# Mutations at the interface of a minibinder and a PRORP domain-containing protein

The target was the pentacotripeptide-repeat region of PRORP domain-containing protein from *Selaginella moellendorffii*.

Target sequence: MPVPSLISWTTMLSAYATGGRAREALQLFSSMILHGLECKEVSFVTVLNACSHMGWVETGREYFLSMVSDHGIHPVPDHYTCLVDAFGRAGQLNRARDLLLSVPFMPDCAAWGALLGASIVYDDVQVGELAAEQLVELEPDQATTYVKLANVYAAGARLT

Starting binder sequence: MSRRSVMRAIRRNRRNLSEEQRKAFRELYAELLGSPDNSEEAKKEREEFKKEYLEFLKEVLPPN

Modelled complex:
């Protein structure tokens, strides 16, 4: 069987990942690597996002680290946001917070917003306060941040 | 904050960097990875930083 082009592999990878066929997407990604195709930042975003949606947190972590160690790809904000989303969906808010506090760039509103959203779902007031404070720092005039912070406090009060 | 001081802080306090240290880390990262300097000394320094950064990532992202 002839080896498909990088464009063809990337298109199939995206189709499997967005079509809810995460296992097939990861199998295809492994085949890309075995055929010596150069994996790019976008391919890793697709794989990490698939892991996040499936709850495969540790698999996503391993792909993220391999991106740096095996492929020489330096993480960009999208890669970190995928991991934050994976940790947040799994309720691992301290891992998401620690990652965001450690990145070598200023996390954007999407990243802090994902953490804030997860803190509301899992009733974590301390993490929620941190995320909201960071959002206020980035966008001080956004009223929706203050509403989300109030939701953090409301969630905490419901559990007392 | 000097380059050597930033690298020392990463080695000593990988999970508990202060806000000042984190800012210095961000600046060093941008300088080293965006630099057009192709000297052998610069290449070696970027490789050293990459190794330290990978060890840092492993500490920040421990297995569950």
């Amino acid at each position: 069987m002839p080896v498909p082009s990088l464009i063809s592999w990337t298109t199939m990878l995206s189709a499997y990942a967005t079509g809810g066929r995460a296992r097939e997407a990861l199998q295809l990604f492994s085949s890309m690597i075995l055929h010596g195709l150069e994996c790019k930042e976008v391919s890793f975003v697709t794989v990490l996002n698939a892991c996040s949606h499936m709850g495969w947190v540790e698999t996503g972590r391993e792909y993220f680290l391999s991106m740096v160690s095996d492929h020489g790809i330096h993480p960009v904000p999208d890669h970190y946001t995928c991991l934050v989303d994976a940790f947040g969906r799994a309720g691992q808010l301290n891992r998401a917070r620690d990652l965001l506090l450690s990145v070598p760039f200023m996390p954007d509103c999407a990243a802090w917003g994902a953490l804030l959203g997860a803190s509301i779902v899992y009733d974590d007031v301390q993490v929620g306060e941190l995320a909201a404070e960071q959002l206020v720092e980035l966008e001080p005039d956004q009223a929706t941040t203050y509403v989300k912070l109030a939701n953090v406090y409301a969630a905490g009060a419901r559990l007392t | 904050m000097s380059r050597r001081s930033v690298m020392r802080a990463i080695r000593r306090n990988r999970r508990n960097l202060s806000e000042e240290q984190r800012k210095a880390f961000r600046e060093l990262y941008a300088e080293l990875l965006g630099s057009p300097d192709n000297s052998e000394e610069a290449k070696k320094e970027r490789e050293e930083f990459k190794k330290e950064y990978l060890e840092f990532l492993k500490e920040v992202l421990p297995p569950n």

All structures and outcomes were computed rather than measured, with each effect inferred by comparing predicted interfaces.

## The target segment from Ser102 to Pro104

The first round introduced Phe56Tyr in the binder's third helix, where phenylalanine had rested against target Ser102. With this mutation, the binder was predicted to hold the target more avidly, and the variant became the incumbent, the design on which further mutations were made. Tyr56 kept the contact and added a hydrogen bond to the backbone of Ser102, while binder Arg22 gained one to the backbone of target Val103. The hydroxyl probably helped by giving an already well-placed ring a polar attachment.

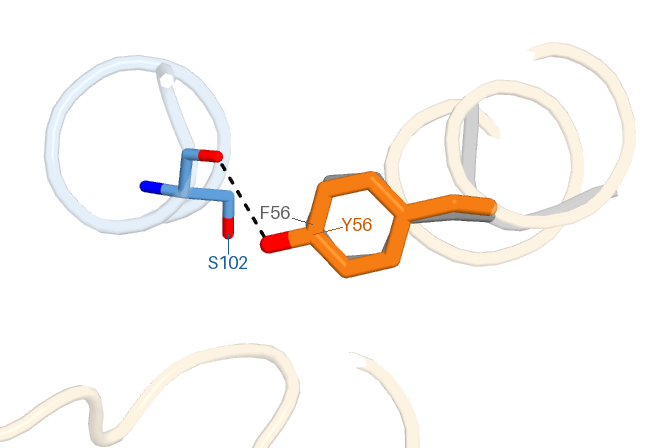
Phe56Tyr beside target Ser102, with the old side chain in gray, the new one in orange and the target in blue. Dashes in these pictures mark polar contacts in a single prediction; the description keeps to bonds found in a majority of the models.

Round two modified the second helix through Phe25Leu, replacing a ring that lay against target Pro104, and predicted affinity fell. Leucine still reached Pro104, but binder Val60 lost touch with target Leu99. In this background, the smaller side chain may have altered how the helices settled on the target.

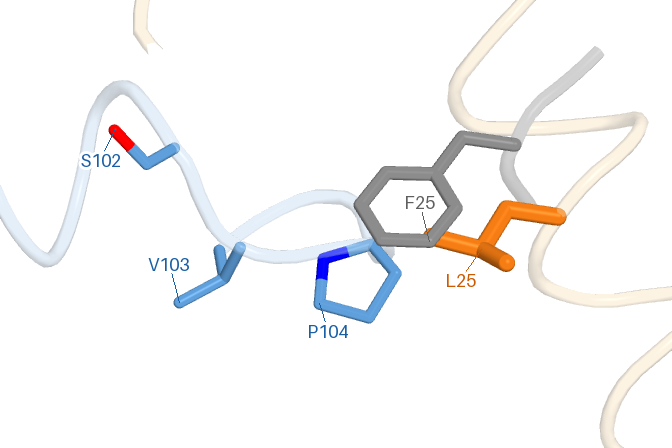
Phe25Leu with target Ser102, Val103 and Pro104.

Round three tried Phe25Val at the same contact with target Pro104. The computed verdict was an impaired binder, and phenylalanine stayed. The variant could not be placed reliably on the target, so the idea that short, branched valine lacked reach or suited the helix poorly remained a conjecture.

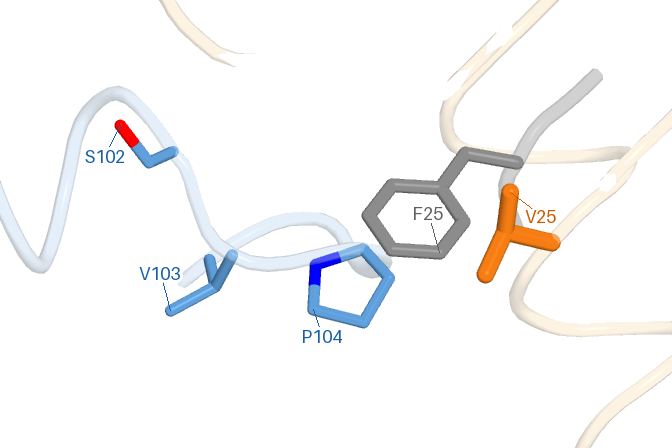
Phe25Val with target Ser102, Val103 and Pro104.

## The binder's tail and third helix

Round four placed Pro63Arg in the binder's tail, where proline had leaned on target Arg61. The model suggested that this hindered recognition. The new arginine formed a salt bridge with target Glu62 but also lay near the positive charge of target Arg61, and binder Asn64 lost its backbone hydrogen bond to target Glu58. Repulsion and a more flexible tail plausibly outweighed the new ion pair.

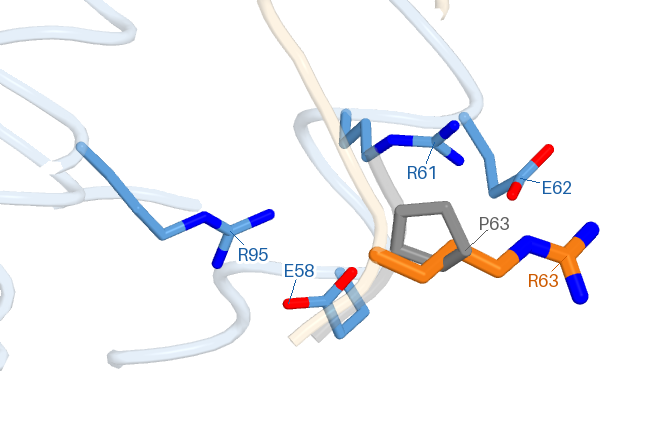
Pro63Arg among target Glu58, Arg61, Glu62 and Arg95.

Round five combined Lys50Tyr and Leu57Gln in the third helix. The lysine had only grazed target Gly72 and His74, whereas the leucine had packed against target Phe64. Predicted binding was far worse than that of the incumbent, and no dependable arrangement of the complex emerged. A polar amide facing Phe64 was a possible cause, although the two mutations could not be separated.

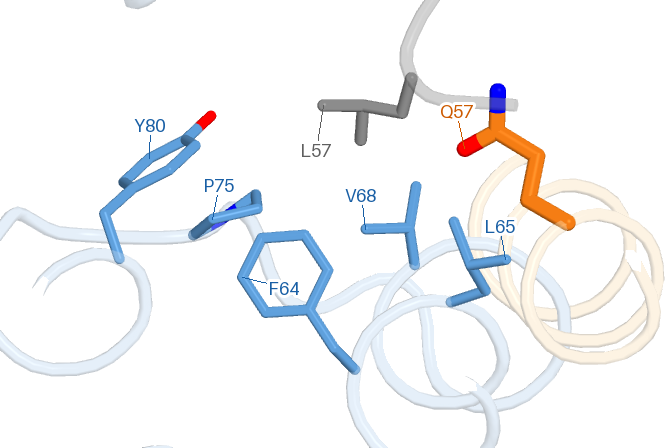
Leu57Gln, overlaid on the earlier design's pose, with target Phe64, Leu65, Val68, Pro75 and Tyr80.

Round six changed only the leucine facing target Phe64. With Leu57Asn, the binder was expected to bind far less avidly, and the incumbent stood. Its position on the target was again uncertain, but the single mutation suggested that this site needed a hydrophobic side chain, since burying an amide without hydrogen-bonding partners is costly.

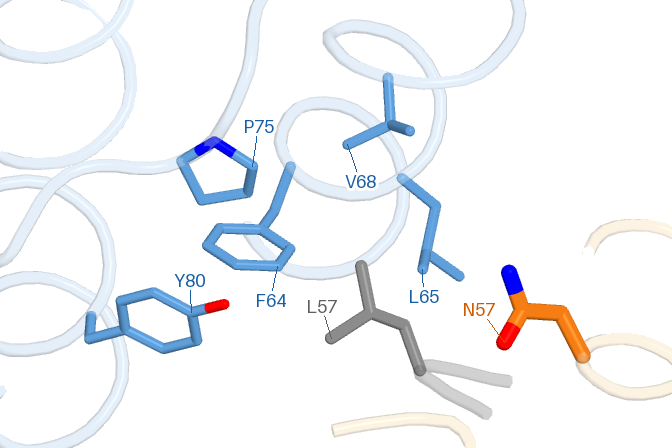
Leu57Asn, overlaid on the earlier design's pose, with target Phe64, Leu65, Val68, Pro75 and Tyr80.

## The target loops around His74 and Pro104

Round seven paired Ile10Val, at a first-helix position with no persistent target contact, and Leu33Tyr, at a second-helix position touching target His74. Predicted affinity rose, and both mutations entered the incumbent. Val10 stayed clear of the target and Tyr33 still met His74, while binder Arg26 and Lys50 gained contacts with target Met106 and Val68, respectively. An aromatic ring may have suited the histidine, but neither mutation was tested alone.

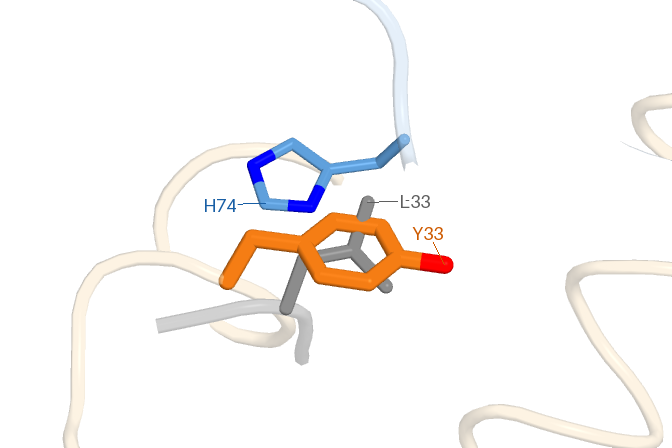
Leu33Tyr beside target His74.

Round eight reversed a charge in the second helix with Arg26Glu, where arginine had stretched along target Pro104, Phe105 and Met106. The prediction was of an impaired binder. Glutamate touched Phe105 and hydrogen-bonded to the backbone of Met106, but no longer met Pro104. Despite gains elsewhere, binder Tyr29 lost its hold on target Pro75 and Pro104, and binder Tyr33 left target His74. Arginine may therefore have helped seat this helix across both loops.

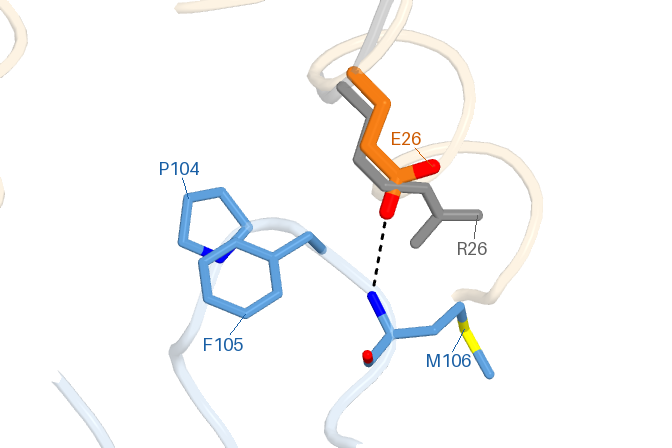
Arg26Glu, with the old binder overlaid on the new pose, near target Pro104, Phe105 and Met106.

Round nine replaced the same arginine with a ring, through Arg26Phe. According to the model, this hindered recognition, so arginine was retained. Phenylalanine merely brushed target Pro104, and binder Tyr29 lost the same contacts as before, although binder Leu57 reached target Val68 and Tyr80. Hydrophobic bulk seemed a poor substitute for a long, flexible, positively charged side chain.

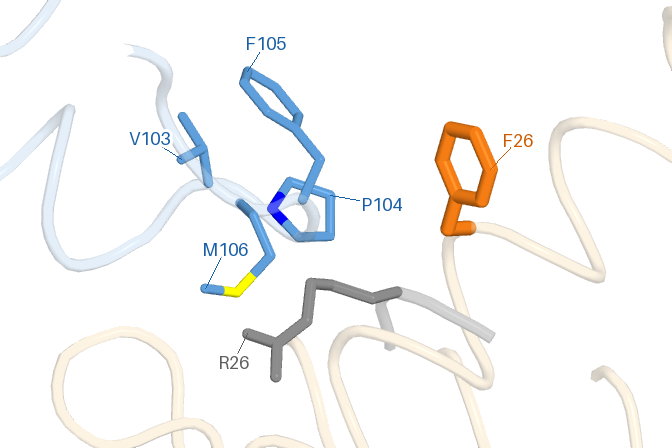
Arg26Phe with target Val103, Pro104, Phe105 and Met106.

## The target surface at Val68 and Ser69

Round ten joined Arg15Gln with Leu54Met. The arginine, in a binder loop, had formed a salt bridge with target Asp98, and the third-helix leucine had covered target Val68 and Ser69. Modelled binding was worse than that of the incumbent. Gln15 touched Asp98 without the charge pairing, while Met54 kept the leucine's partners and added target Leu65. Loss of the salt bridge was a reasonable explanation, though methionine could also have contributed.

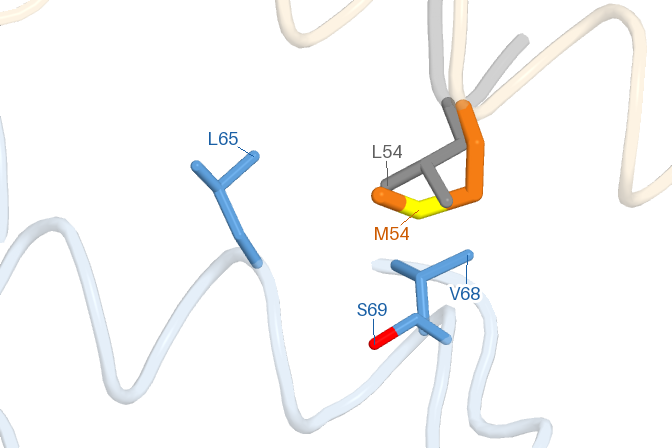
Leu54Met with target Leu65, Val68 and Ser69.

Round eleven put a charge over target Val68 and Ser69. With Leu54Arg, the binder was predicted to bind much less avidly, and leucine remained. Arginine preserved both local contacts, and others formed near target Ser102 and Met106. However, binder Arg26 withdrew from target Pro104 and Met106, and binder Tyr29 lost its hydrogen bond to the backbone of target Pro75. Accommodating a charge beside valine may have disturbed the wider fit.

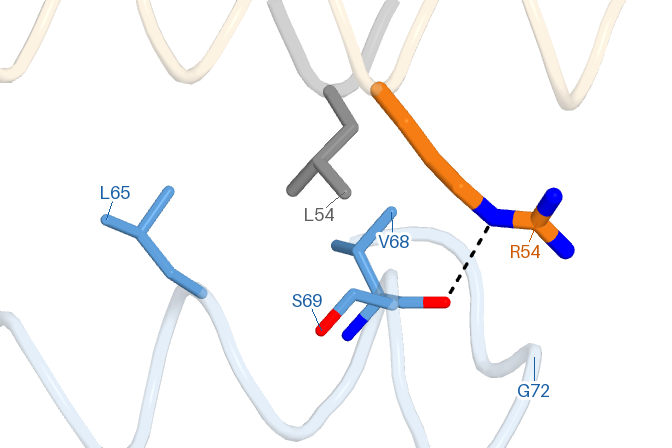
Leu54Arg with target Leu65, Val68, Ser69 and Gly72.

## Contacts with target His74 and Arg95

Round twelve modified the binder through Tyr33Trp and Pro62Met. The tyrosine had lain against target His74, and the backbone of the tail proline had hydrogen-bonded to target Arg95. Computed affinity fell. Both interactions survived, but the tail rearranged: binder Leu61 gained contacts with target Leu65 and Arg95 while losing its backbone bond to target Arg61. Binder Pro63 also left target Arg61, and binder Asn64 lost its bond to target Glu58. Proline's rigidity may have organized the tail, though a cost from tryptophan could not be excluded.

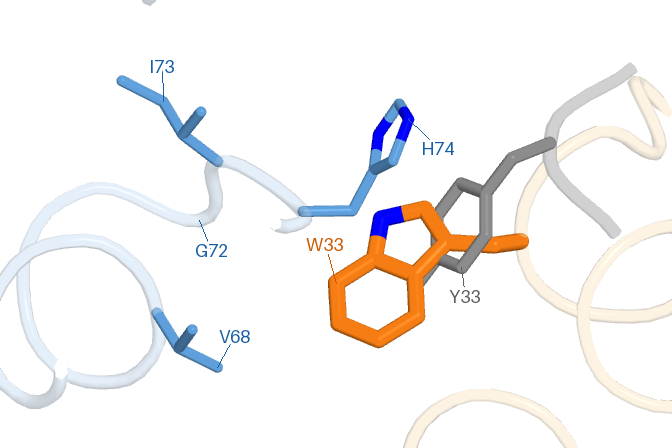
Tyr33Trp with target Val68, Gly72, Ile73 and His74.

Round thirteen combined Tyr29Phe and Asn64Ile. The second-helix tyrosine had touched target His74 and Pro104 and hydrogen-bonded to the backbone of target Pro75; the terminal asparagine had met target Glu58 through packing and a backbone hydrogen bond. The modelled verdict was an impaired binder, leaving the incumbent unchanged. Phe29 retained only His74, while Ile64 lay against target Glu58 and Arg95 without the backbone bond. Either lost hydrogen bond might have mattered.

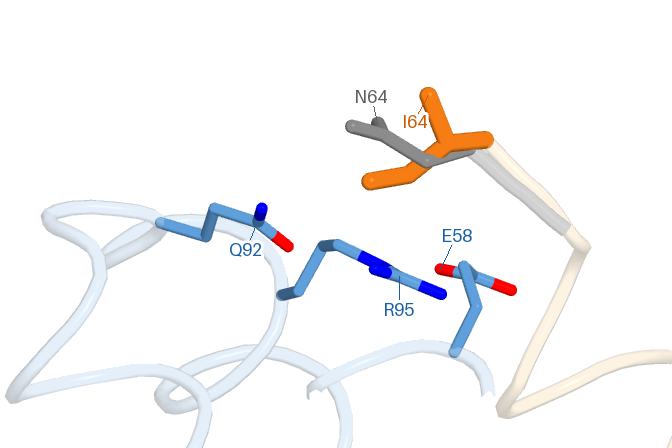
Asn64Ile with target Glu58, Gln92 and Arg95.

## The target segment from Asp98 to Met106

Round fourteen introduced Val60Tyr in the third helix, where valine had nestled against target Leu99 and Ser102. The model suggested that this severely hindered recognition. No trustworthy placement was obtained, so the contacts offered no explanation, but the ring may have been too large for the space.

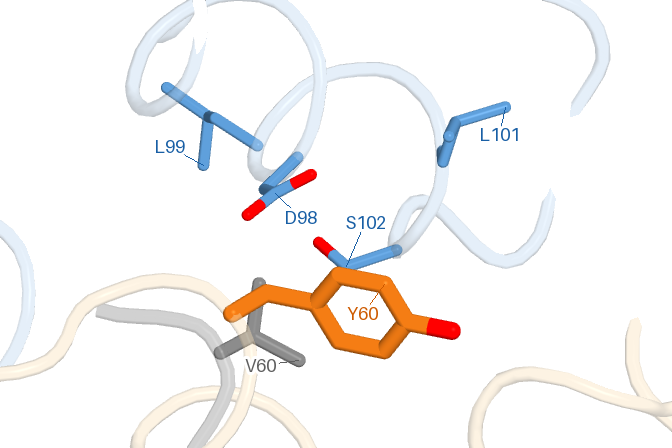
Val60Tyr with target Asp98, Leu99, Leu101 and Ser102.

Round fifteen applied Phe25Leu to an incumbent that now carried Val10 and Tyr33, and in which the phenylalanine touched target Val103 and Pro104. Predicted binding was far better than that of the incumbent, which the variant replaced. Leucine touched only Pro104, but the backbones of binder Asn16 and Leu17 hydrogen-bonded to that of target Leu101, and the backbone of binder Arg15 bonded to target Ser102. In exchange, binder Arg22 lost its bond to Leu101, and binder Arg26 left target Phe105 and Met106. The smaller side chain may have let the binder's loop approach the target. Because the same mutation had been unfavorable in round two, its benefit apparently depended on Ile10Val, Leu33Tyr or both.

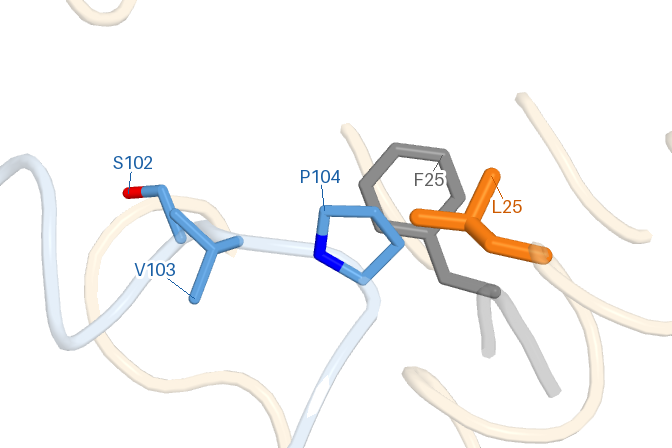
Phe25Leu beside target Ser102, Val103 and Pro104.

Round sixteen altered two second-helix residues that had no lasting contact with the target. With Lys23Arg and Ala24Gly, the binder was expected to bind far less avidly. Neither new residue engaged the target. Binder Arg26 and Tyr29 recovered some packing, but the loop lost backbone bonds from binder Arg15 to target Ser102 and from binder Asn16 to target Leu101. Glycine, which tends to destabilize helices, may have unsettled the loop, although its effect was not isolated.

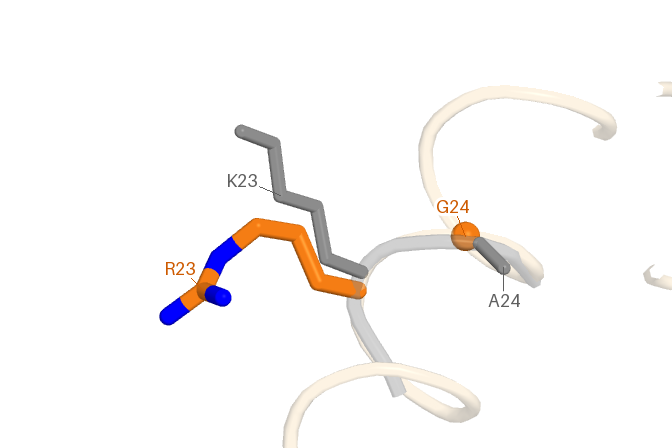
Lys23Arg and Ala24Gly, with the old binder overlaid on the new pose and no target residue near enough to be drawn.

In round seventeen, Leu25Lys replaced the leucine resting on target Pro104, and predicted affinity fell sharply. Lysine hydrogen-bonded to the backbones of target Leu101 and Val103, and the binder shifted, bringing its Leu28 and Leu32 onto Pro104. Binder Arg15 lost both its salt bridge with target Asp98 and its bond to target Ser102. Satisfying the charged amine apparently came at the expense of the loop's fit.

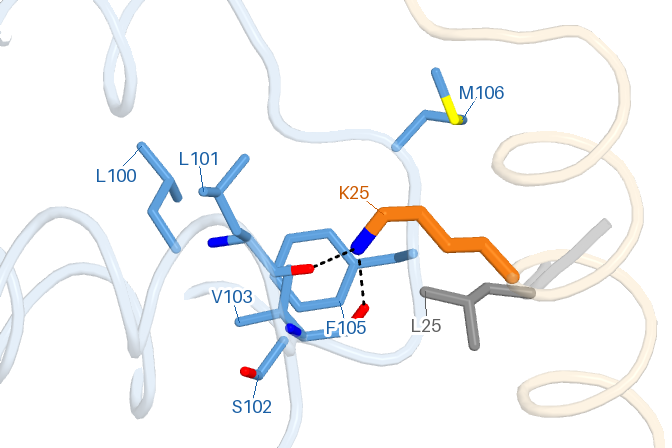
Leu25Lys, with the old binder overlaid on the new pose, among target Leu100, Leu101, Ser102, Val103, Phe105 and Met106.

Round eighteen tested Arg26Leu, removing an arginine that both packed against target Pro104 and hydrogen-bonded to its backbone. The computed verdict was a greatly impaired binder, and the incumbent was kept. Leucine preserved the packing but could not supply the hydrogen bond, and binder Arg15 and Asn16 lost their backbone bonds to the target. As with the earlier replacements here, arginine's combination of reach and hydrogen-bond donation seemed important.

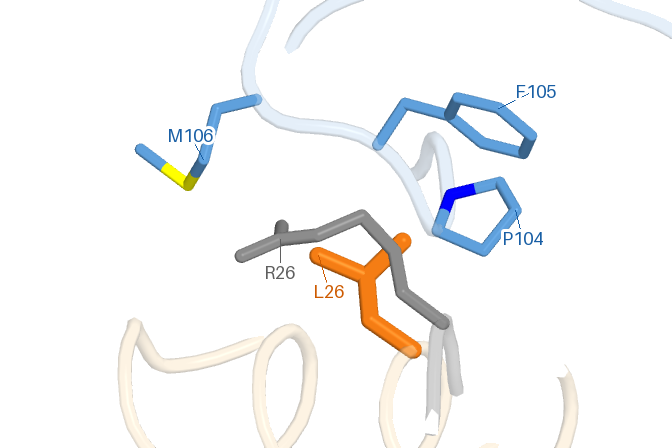
Arg26Leu with target Pro104, Phe105 and Met106.

## The interface as a whole

The best design came from round fifteen. It carried Ile10Val, Phe25Leu, Leu33Tyr and Phe56Tyr, had a confidently modelled interface, and was predicted to bind far better than the starting binder.

Final binder sequence: MSRRSVMRAVRRNRRNLSEEQRKALRELYAELYGSPDNSEEAKKEREEFKKEYLEYLKEVLPPN

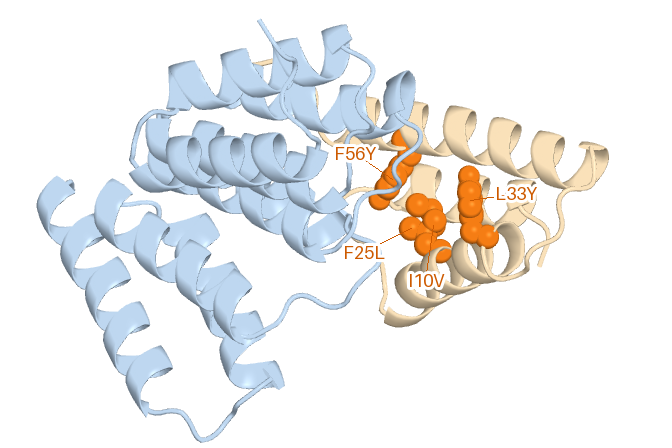
The final complex, with the target in pale blue, the binder in pale orange and the side chains that differ from the start as orange spheres.

The predictions favored a binder that met the target's helices with aliphatic side chains: Leu54 on target Val68 and Ser69, Leu57 on target Phe64 and Tyr80, and a compact Val60 on target Leu99 and Ser102. Binder Leu61, against target Phe64, Leu83, Phe87 and Leu99, and binder Tyr53, hydrogen-bonded to target Tyr80, extended this surface but were never varied. Tyrosines at binder positions 29 and 33 were supported only by paired mutations, and Tyr33 had no steady target contact in the final model.

Along the target segment from Asp98 to Met106, the predictions favored hydrogen bonds to the backbone, supplied by binder Arg22, Arg26, Tyr56 and the main chain of Asn16 and Leu17, together with a salt bridge from binder Arg15 to target Asp98. Binder position 25 did best with a hydrophobic side chain on target Pro104, with leucine preferred only once Val10 and Tyr33 were present.

The predictions disfavored charge at binder positions 25 and 54, valine at 25, a polar amide at 57, a large ring at 60 and every tested replacement of Arg26. They also weighed against placing a positive charge beside target Arg61 and, less certainly, against removing binder Pro62 or introducing glycine into the second helix.